# Fitting a nanobody to a bacterial sorting domain

The surface this nanobody covers is made of short strands and their neighbouring loops, with hydrophobic side chains lying among polar and charged ones. It belongs to a T9SS type A sorting domain-containing protein from Barnesiella intestinihominis. Every structure and binding change here comes from a computer model, and none is measured.

Target sequence: MRIYPTTVSGELFVCGAESPIYICNLAGHIVSIIDTTEEITVVDMSRLVAGVYLVRTGDKVVRLVKL

Starting nanobody: QVQLVESGGGLVQAGGSLRLSCAVSGRTSGSMPMGWFRQAPGKEREFVAGITSSGKFSYVADSAKGRFTISRDNAKNSVYLQMDSLKPEDTALYYCAASRNKHVIFLGDGSFYKYWGQGTQVTVSS

Predicted starting complex, target first:
């Protein structure tokens, strides 16, 4: 599983991750759910409020900074 | 152009049920993730439920969890919101909306949704 870039302003790339993929704010609220059916999924993050998010998939968590 | 038309709203007594439908028409390259939102007078529009384009994953807001169910029938290009155990605080104008991203449901103020219906009124009397 790879999620990049981890500091993002526009597009987030999600590779080899298990669906569903949750993006959560630091308060623990889910802000989006991603269903990937492809090897690489492109997610437009440009409208998300700037801040720190956690991306959860399966038993893995990745920290993401939205500019 | 994609058009969304809601139906199934109405007046119902508390504890009752309603089923909202959202018919999707127009040109599209495939199914889109869909959401239901609602807005009561004097309040901000809020997310109610969302469903992925395949229908495999869905999410219902905490205020409606256990009472509302979202589903879809892609052969009929339709999305449904089954509302059970209705309360007066569920009274609102209900909108369906289609996501800008074909893989992603956004749970929020609706800024990530490109197409919106005109809404269907749900009124729950006590």
């Amino acid at each position: 599983m790879r999620i990049y870039p981890t500091t993002v302003s526009g597009e987030l790339f999600v590779c080899g991750a298990e669906s569903p993929i949750y993006i959560c704010n630091l308060a623990g609220h889910i802000v989006s759910i991603i269903d990937t059916t492809e090897e690489i999924t492109v997610v437009d993050m440009s409208r998300l409020v700037a801040g720190v998010y956690l991306v959860r998939t399966g038993d893995k968590v990745v920290r993401l900074v939205k500019l | 152009q994609v058009q969304l038309v809601e139906s199934g709203g109405g007046l119902v007594q508390a504890g009752g049920s309603l089923r909202l439908s959202c018919a999707v028409s127009g040109r599209t390259s495939g199914s889109m993730p869909m959401g239901w939102f609602r807005q009561a007078p004097g309040k901000e529009r809020e997310f109610v439920a969302g469903i992925t384009s395949s229908g495999k994953f869905s999410y219902v807001a905490d205020s409606a969890k256990g009472r509302f169910t979202i589903s879809r029938d892609n052969a009929k290009n339709s999305v449904y919101l089954q509302m059970d155990s209705l309360k007066p605080e569920d009274t609102a104008l209900y909108y369906c909306a289609a996501s800008r991203n074909k893989h992603v449901i956004f749970l929020g103020d609706g800024s990530f949704y490109k197409y919106w219906g005109q809404g269907t009124q749900v009124t729950v009397s006590s």

Numbering runs sequentially along each chain, without an antibody numbering scheme. All replacements are in the binder, and each candidate is compared with the parent sequence, the best design up to that point.

## T52→R and Y59→R

In the binder's CDR2 loop, T52 rests against target D35, and Y59 against target I30 and I33. If only gains in predicted binding count, does this pair qualify?

Prediction: It doesn't; binding falls sharply.

The model finds no reliable placement for the binder. Two long, charged side chains may be hard to fit against this partly hydrophobic patch, though either could be responsible.

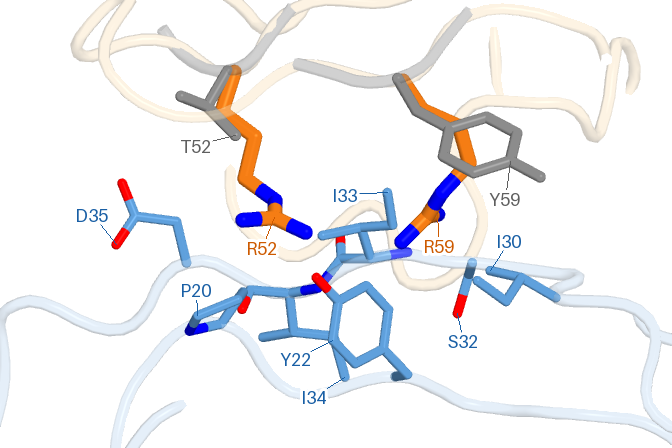
T52→R and Y59→R overlaid on the parent's pose near target I30, I33 and D35, with old side chains gray, new ones orange and target residues blue. The close-ups each come from a single predicted structure, whose polar contacts are dashed; only those that persist from model to model count as bonds in the text.

## Y59→L and R100→L

Y59 covers target I30 and I33, while R100 in CDR3 lies against target R47, another positive side chain. Is modelled binding impaired by two leucines?

Prediction: No, it is roughly preserved.

L59 reaches only I30, and L100 has no lasting contact. Binder T52, K102 and H103 gain polar links to target D35, E38 and T36, which may offset the lost packing. The parent sequence stays.

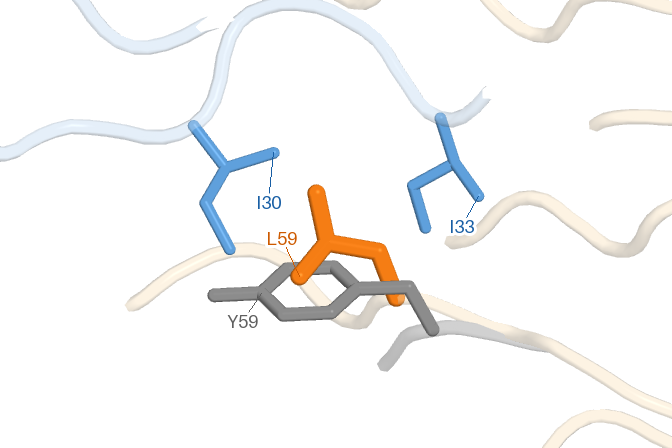
Y59→L beside target I30 and I33.

## V104→S

V104, in CDR3, sits against target I34 and V43. Does serine favour predicted binding or disfavour it?

Prediction: It favours it, by a large margin.

S104 keeps only the I34 contact, but binder F106 now reaches V43, and binder N101 settles against target D44 and hydrogen-bonds to its backbone. The smaller side chain plausibly lets its neighbours seat better. This candidate becomes the parent sequence.

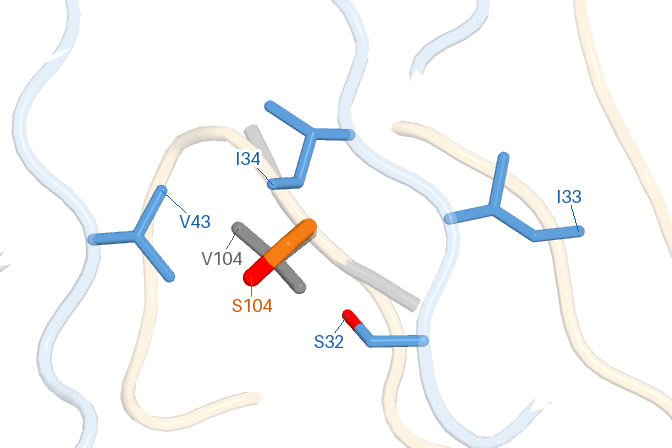
V104→S with target I34 and V43.

## S104→G and I105→T

S104 touches target I34. I105 lies on target I33 and makes backbone hydrogen bonds with S32 and I33. Is this pair a predicted upgrade?

Prediction: No, it is a major downgrade.

No dependable pose emerges. Glycine adds flexibility and threonine removes hydrophobic surface, so either might unsettle a segment that pairs with the target's strand.

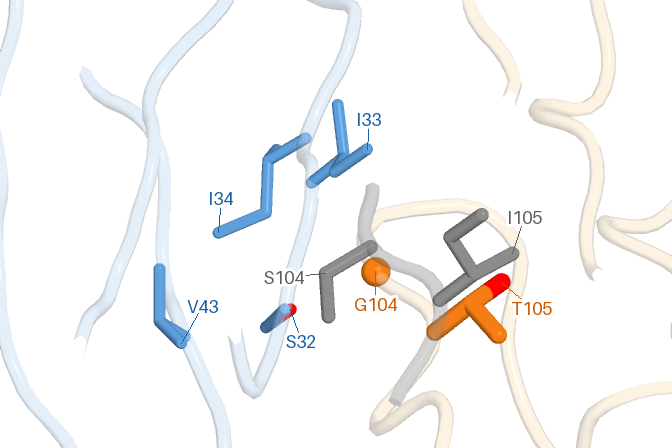
S104→G and I105→T near target S32, I33 and I34.

## H103→L

H103, in CDR3, pairs its backbone with target D35 and leans on target T41. Does leucine give the target a stronger predicted partner?

Prediction: No, a weaker one.

Both contacts survive, so they leave the decline unexplained. Histidine may simply suit these polar surroundings better.

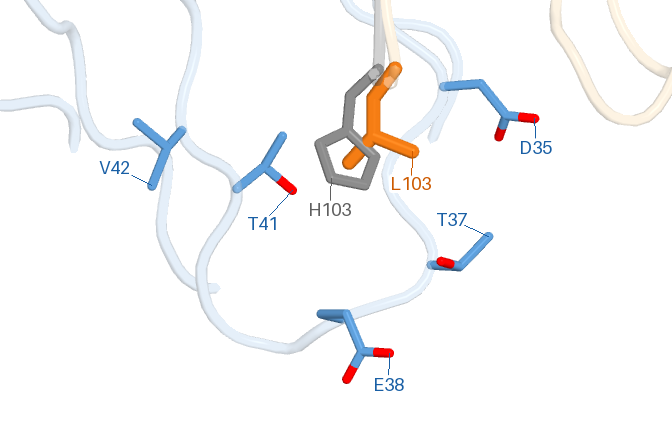
H103→L among target D35, E38 and T41.

## F57→V and F112→A

F57 in CDR2 covers target S19, P20 and D35, and F112 in CDR3 covers target R47 and L48. Does this candidate qualify as a predicted gain?

Prediction: It doesn't; binding goes down.

V57 loses S19, and A112 only grazes R47. Binder N101 and F106 also let go of target D44 and V43. The missing aromatic surface is a likely cause, though the two rings' shares are unknown.

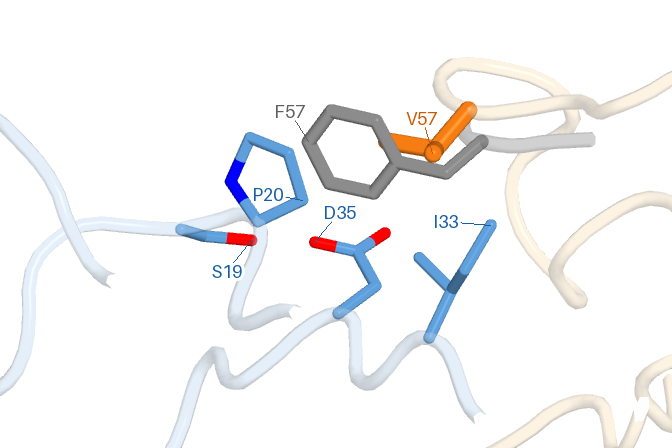
F57→V beside target S19, P20 and D35.

## S111→T and F112→L

Binder S111 just brushes target R47, while F112 lies across R47 and L48. Do these conservative replacements impair modelled binding?

Prediction: Yes, severely.

T111 remains marginal. L112 keeps R47 but misses L48, and binder F106 loses target V43 and L48. The two phenylalanines may support each other, although threonine could also contribute to the loss.

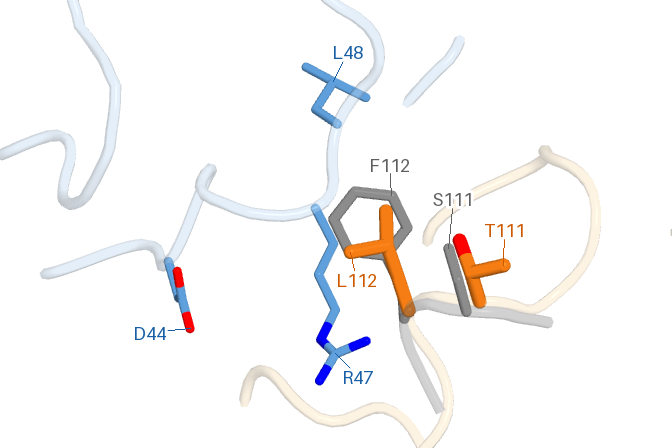
S111→T and F112→L near target R47 and L48.

## M34→I and F106→L

Binder M34, in CDR1, has no stable contact with the target. F106 spans target S32, V43 and L48. Which way does this pair move predicted binding?

Prediction: It strongly disfavours it.

The new isoleucine stays off the target, and L106 retains only S32. Binder N101 loses target D44, and F112 loses target L48. Leucine seems too small to bridge the patch, but an internal effect of M34→I remains possible.

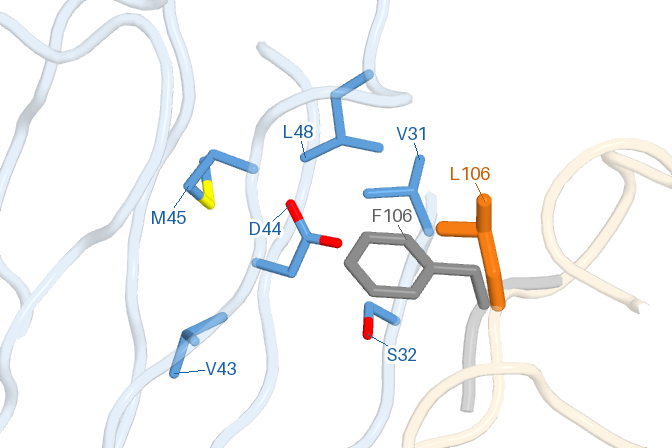
F106→L with target S32, V43 and L48.

## R100→K

Binder R100 rests against target R47 despite their shared charge. Is lysine an upgrade in the model?

Prediction: No, it is a downgrade.

K100 makes no sustained contact. Arginines can stack their flat ends, which lysine cannot mimic. Yet leucine also lost this contact without an overall cost, alongside Y59→L in an earlier parent, so stacking is an uncertain explanation.

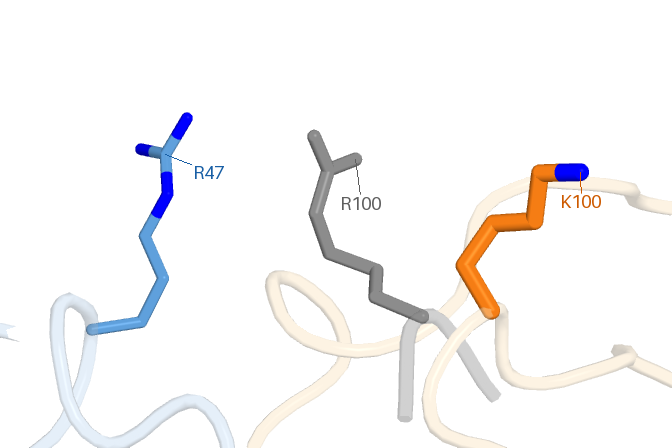
R100→K beside target R47.

## H103→P and F112→S

H103 touches target T41 and bonds to the backbone of target D35, while F112 covers target R47 and L48. Is this candidate expected to be a stronger partner?

Prediction: No, a far weaker one.

The model cannot place it with confidence. Proline restricts the backbone and lacks an amide hydrogen to donate, while serine removes a large packing surface. Either could undo the fit.

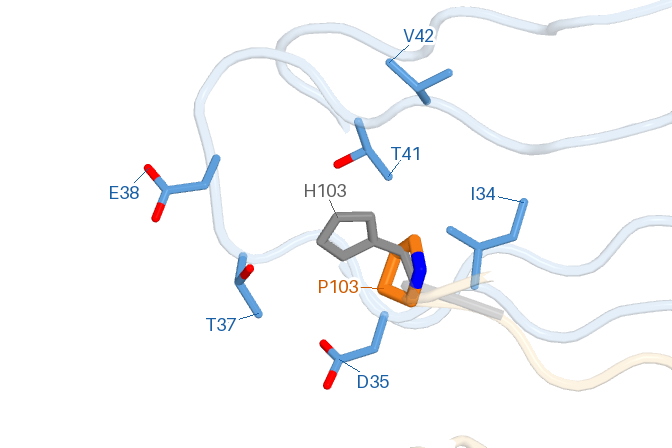
H103→P near target D35 and T41.

## F57→Y and R100→N

F57 lies over target S19, P20 and D35, and R100 meets target R47. Does this pair earn a place by improving predicted binding?

Prediction: It doesn't; binding drops steeply.

Y57 keeps its packing and adds a hydrogen bond to the backbone of S19. However, N100 loses R47, and binder F106 loses target L48. A shift in CDR3 may outweigh the new bond, though neither replacement is tested alone.

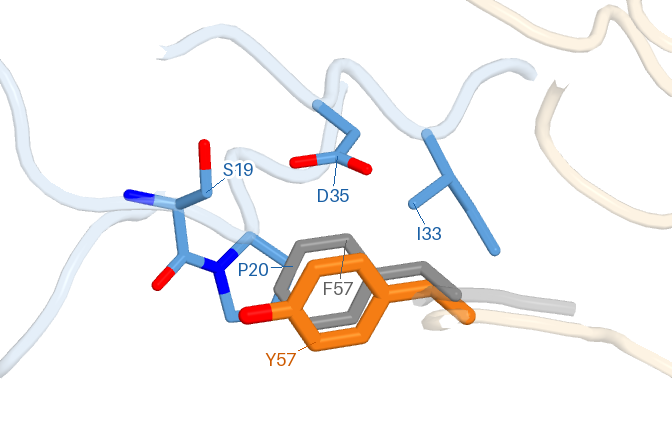
F57→Y with target S19, P20 and D35.

## F106→N

Binder F106 bridges target S32, V43 and L48. Does asparagine impair computed binding?

Prediction: Yes, it is impaired.

N106 hydrogen-bonds to the backbone of target V31 but gives up the ring's packing, and binder N101 leaves target D44. This single replacement suggests that a polar bond is poor compensation for uncovering the hydrophobic patch.

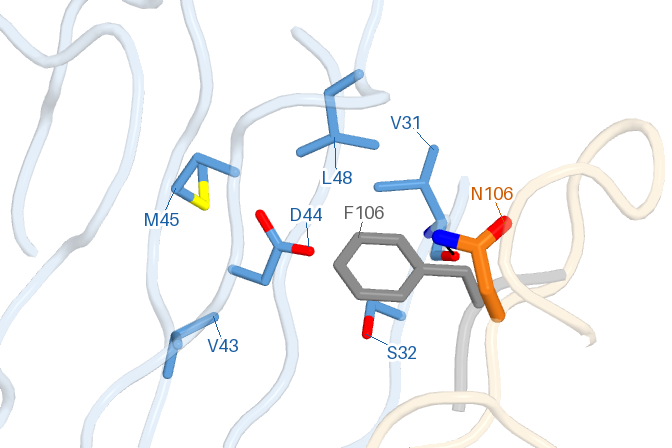
F106→N among target V31, S32, V43 and L48.

## K56→R and G108→L

K56 in CDR2 only skims target D35, and G108 in CDR3 makes no regular contact. Does this pair favour predicted binding or disfavour it?

Prediction: It favours it.

R56 forms a salt bridge with D35, and L108 settles on target V31. Each matches its partner's chemistry, charge in one case and hydrophobicity in the other, so either or both may help. Both join S104 in the new parent sequence.

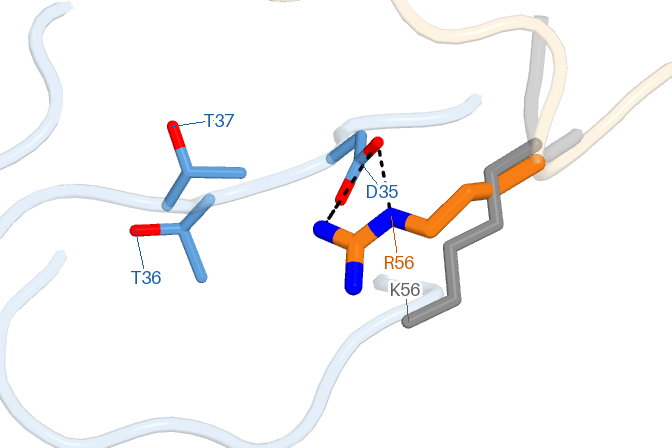
K56→R beside target D35.

## F106→L and F112→S

F106 covers target S32, V43 and L48, and F112 covers target R47 and L48. Is replacing both a predicted upgrade?

Prediction: No, it is a large downgrade.

L106 holds only S32, S112 hardly reaches R47, and binder N101 again loses target D44. Neither new side chain covers L48, a plausible reason why small gains elsewhere fall short.

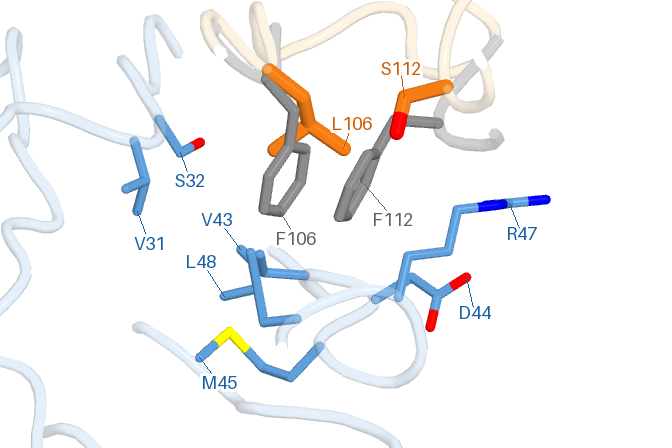
F106→L and F112→S near target V43, R47 and L48.

## F57→V and K114→D

F57 contacts target S19, P20 and D35, while K114 in CDR3 has no persistent partner on the target. Does the target get a stronger modelled partner?

Prediction: No, a much weaker one.

V57 trades S19 for target I33, and D114 only brushes target R47. Binder R100 leaves R47, and N101 loses its hydrogen bond to target D44. The smaller side chain at 57 and the charge reversal could each disturb the fit.

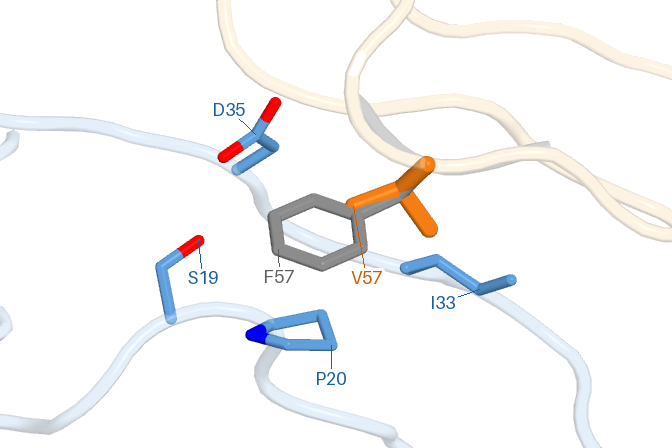
F57→V with target S19, P20, I33 and D35.

## F106→L and K114→D

F106 lies across target S32, V43 and L48, and K114 makes no firm contact. Does this combination qualify as a predicted improvement?

Prediction: It doesn't; binding falls a long way.

D114 forms a salt bridge with target R47, but L106 scarcely touches target V31 and S32. Binder R100 and N101 lose their packing on R47 and target D44. The added charge pair apparently cannot cover these losses.

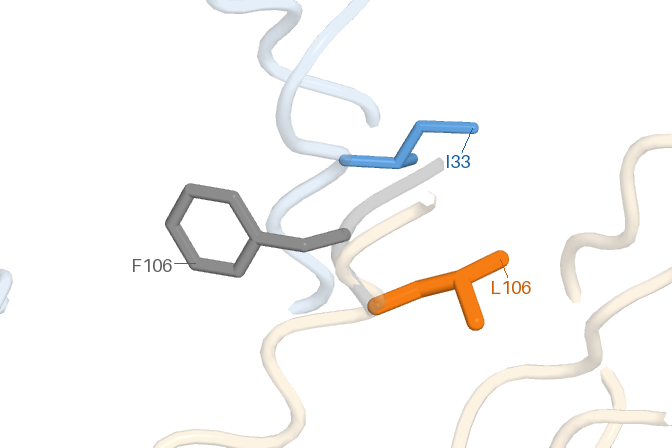
F106→L near target I33, with the parent binder overlaid on the candidate's pose.

## D109→E

D109, in CDR3, has no stable contact with the target. Is predicted binding impaired by lengthening it?

Prediction: Yes, greatly.

E109 makes no stable contact either, yet binder N101 and L108 lose their packing on target D44 and V31, and S111 loses a backbone hydrogen bond to target R47. Aspartate may help shape the loop, an indirect role that these contacts cannot confirm.

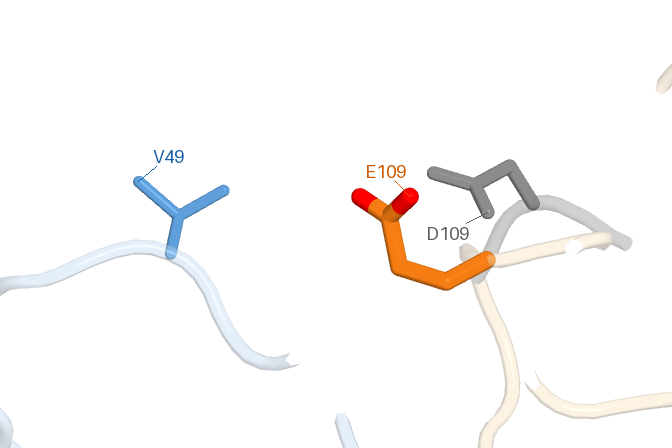
D109→E with target V49.

## T52→D

Binder T52 sits against target D35. Does aspartate favour modelled binding or disfavour it?

Prediction: It disfavours it heavily.

No trustworthy pose is found. Repulsion between the two aspartates is a likely cause. Arginine here also gave no reliable pose, together with Y59→R, so a small neutral residue may fit best.

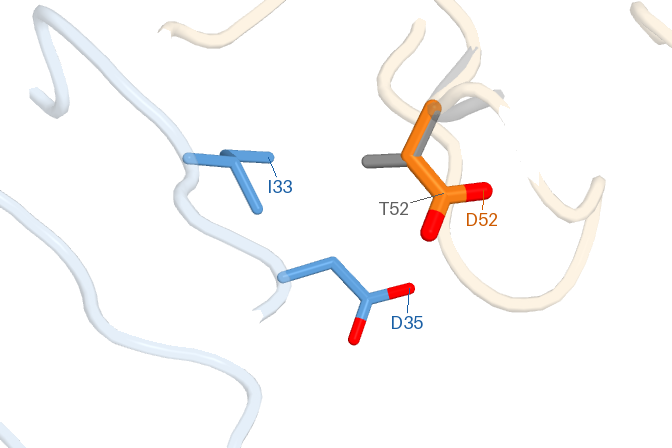
T52→D overlaid on the parent's pose beside target I33 and D35.

## N101→L and F106→Q

N101 rests on target D44 and hydrogen-bonds to its backbone, while F106 spans target S32, V43 and L48. Is this pair an upgrade in predicted binding?

Prediction: No, it is a steep downgrade.

The binder shifts. L101 moves to target D35 and T37, and Q106 meets target I34 and D44, bonding to the latter's backbone. Binder R56 loses its salt bridge. Exchanging polar and hydrophobic character at these positions probably removes supports for the earlier pose.

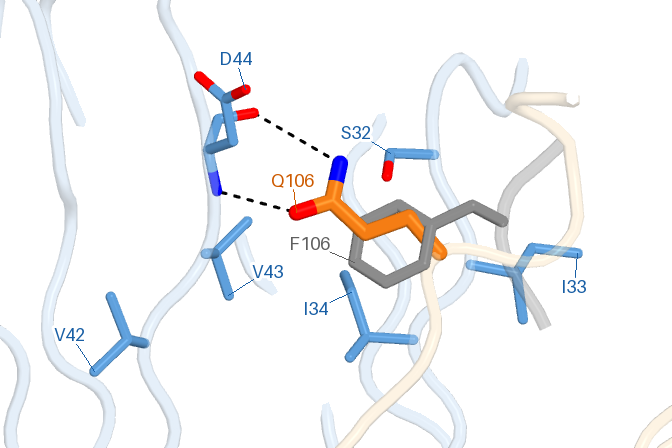
F106→Q near target I34 and D44, with the parent binder overlaid on the candidate's pose.

## The resulting design

The best design carries K56→R, V104→S and G108→L. Its interface is modelled with confidence, and its predicted binding is far better than the starting nanobody's.

Final sequence: QVQLVESGGGLVQAGGSLRLSCAVSGRTSGSMPMGWFRQAPGKEREFVAGITSSGRFSYVADSAKGRFTISRDNAKNSVYLQMDSLKPEDTALYYCAASRNKHSIFLLDGSFYKYWGQGTQVTVSS

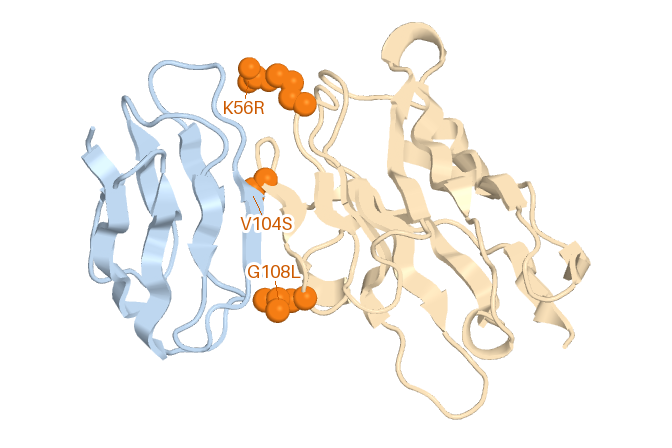
The whole final complex, with the target pale blue, the binder pale orange and side chains that differ from the start as orange spheres.

## What the target wants

The predictions favour a CDR3 that runs along the target's strand, with binder H103, I105 and L107 pairing backbone to backbone with target D35, I33 and V31. Histidine is preferred to leucine at 103, and serine to valine at 104. That serine seems to let N101 reach target D44 and F106 reach target V43.

They also favour broad aromatic side chains at binder 106 and, with less direct evidence, at 112 and 57, covering target V43, L48 and P20. Around target D35, the preferred design pairs a small neutral T52 with a positive R56, while hydrophobic L108 covers target V31.

The model argues against an acid at binder 52, lysine at 100, and glycine or proline in the strand-pairing segment, although those last two appear only alongside other replacements. It also favours keeping D109, which makes no lasting target contact, and keeping the aromatic packing even when giving it up brings a new hydrogen bond or salt bridge.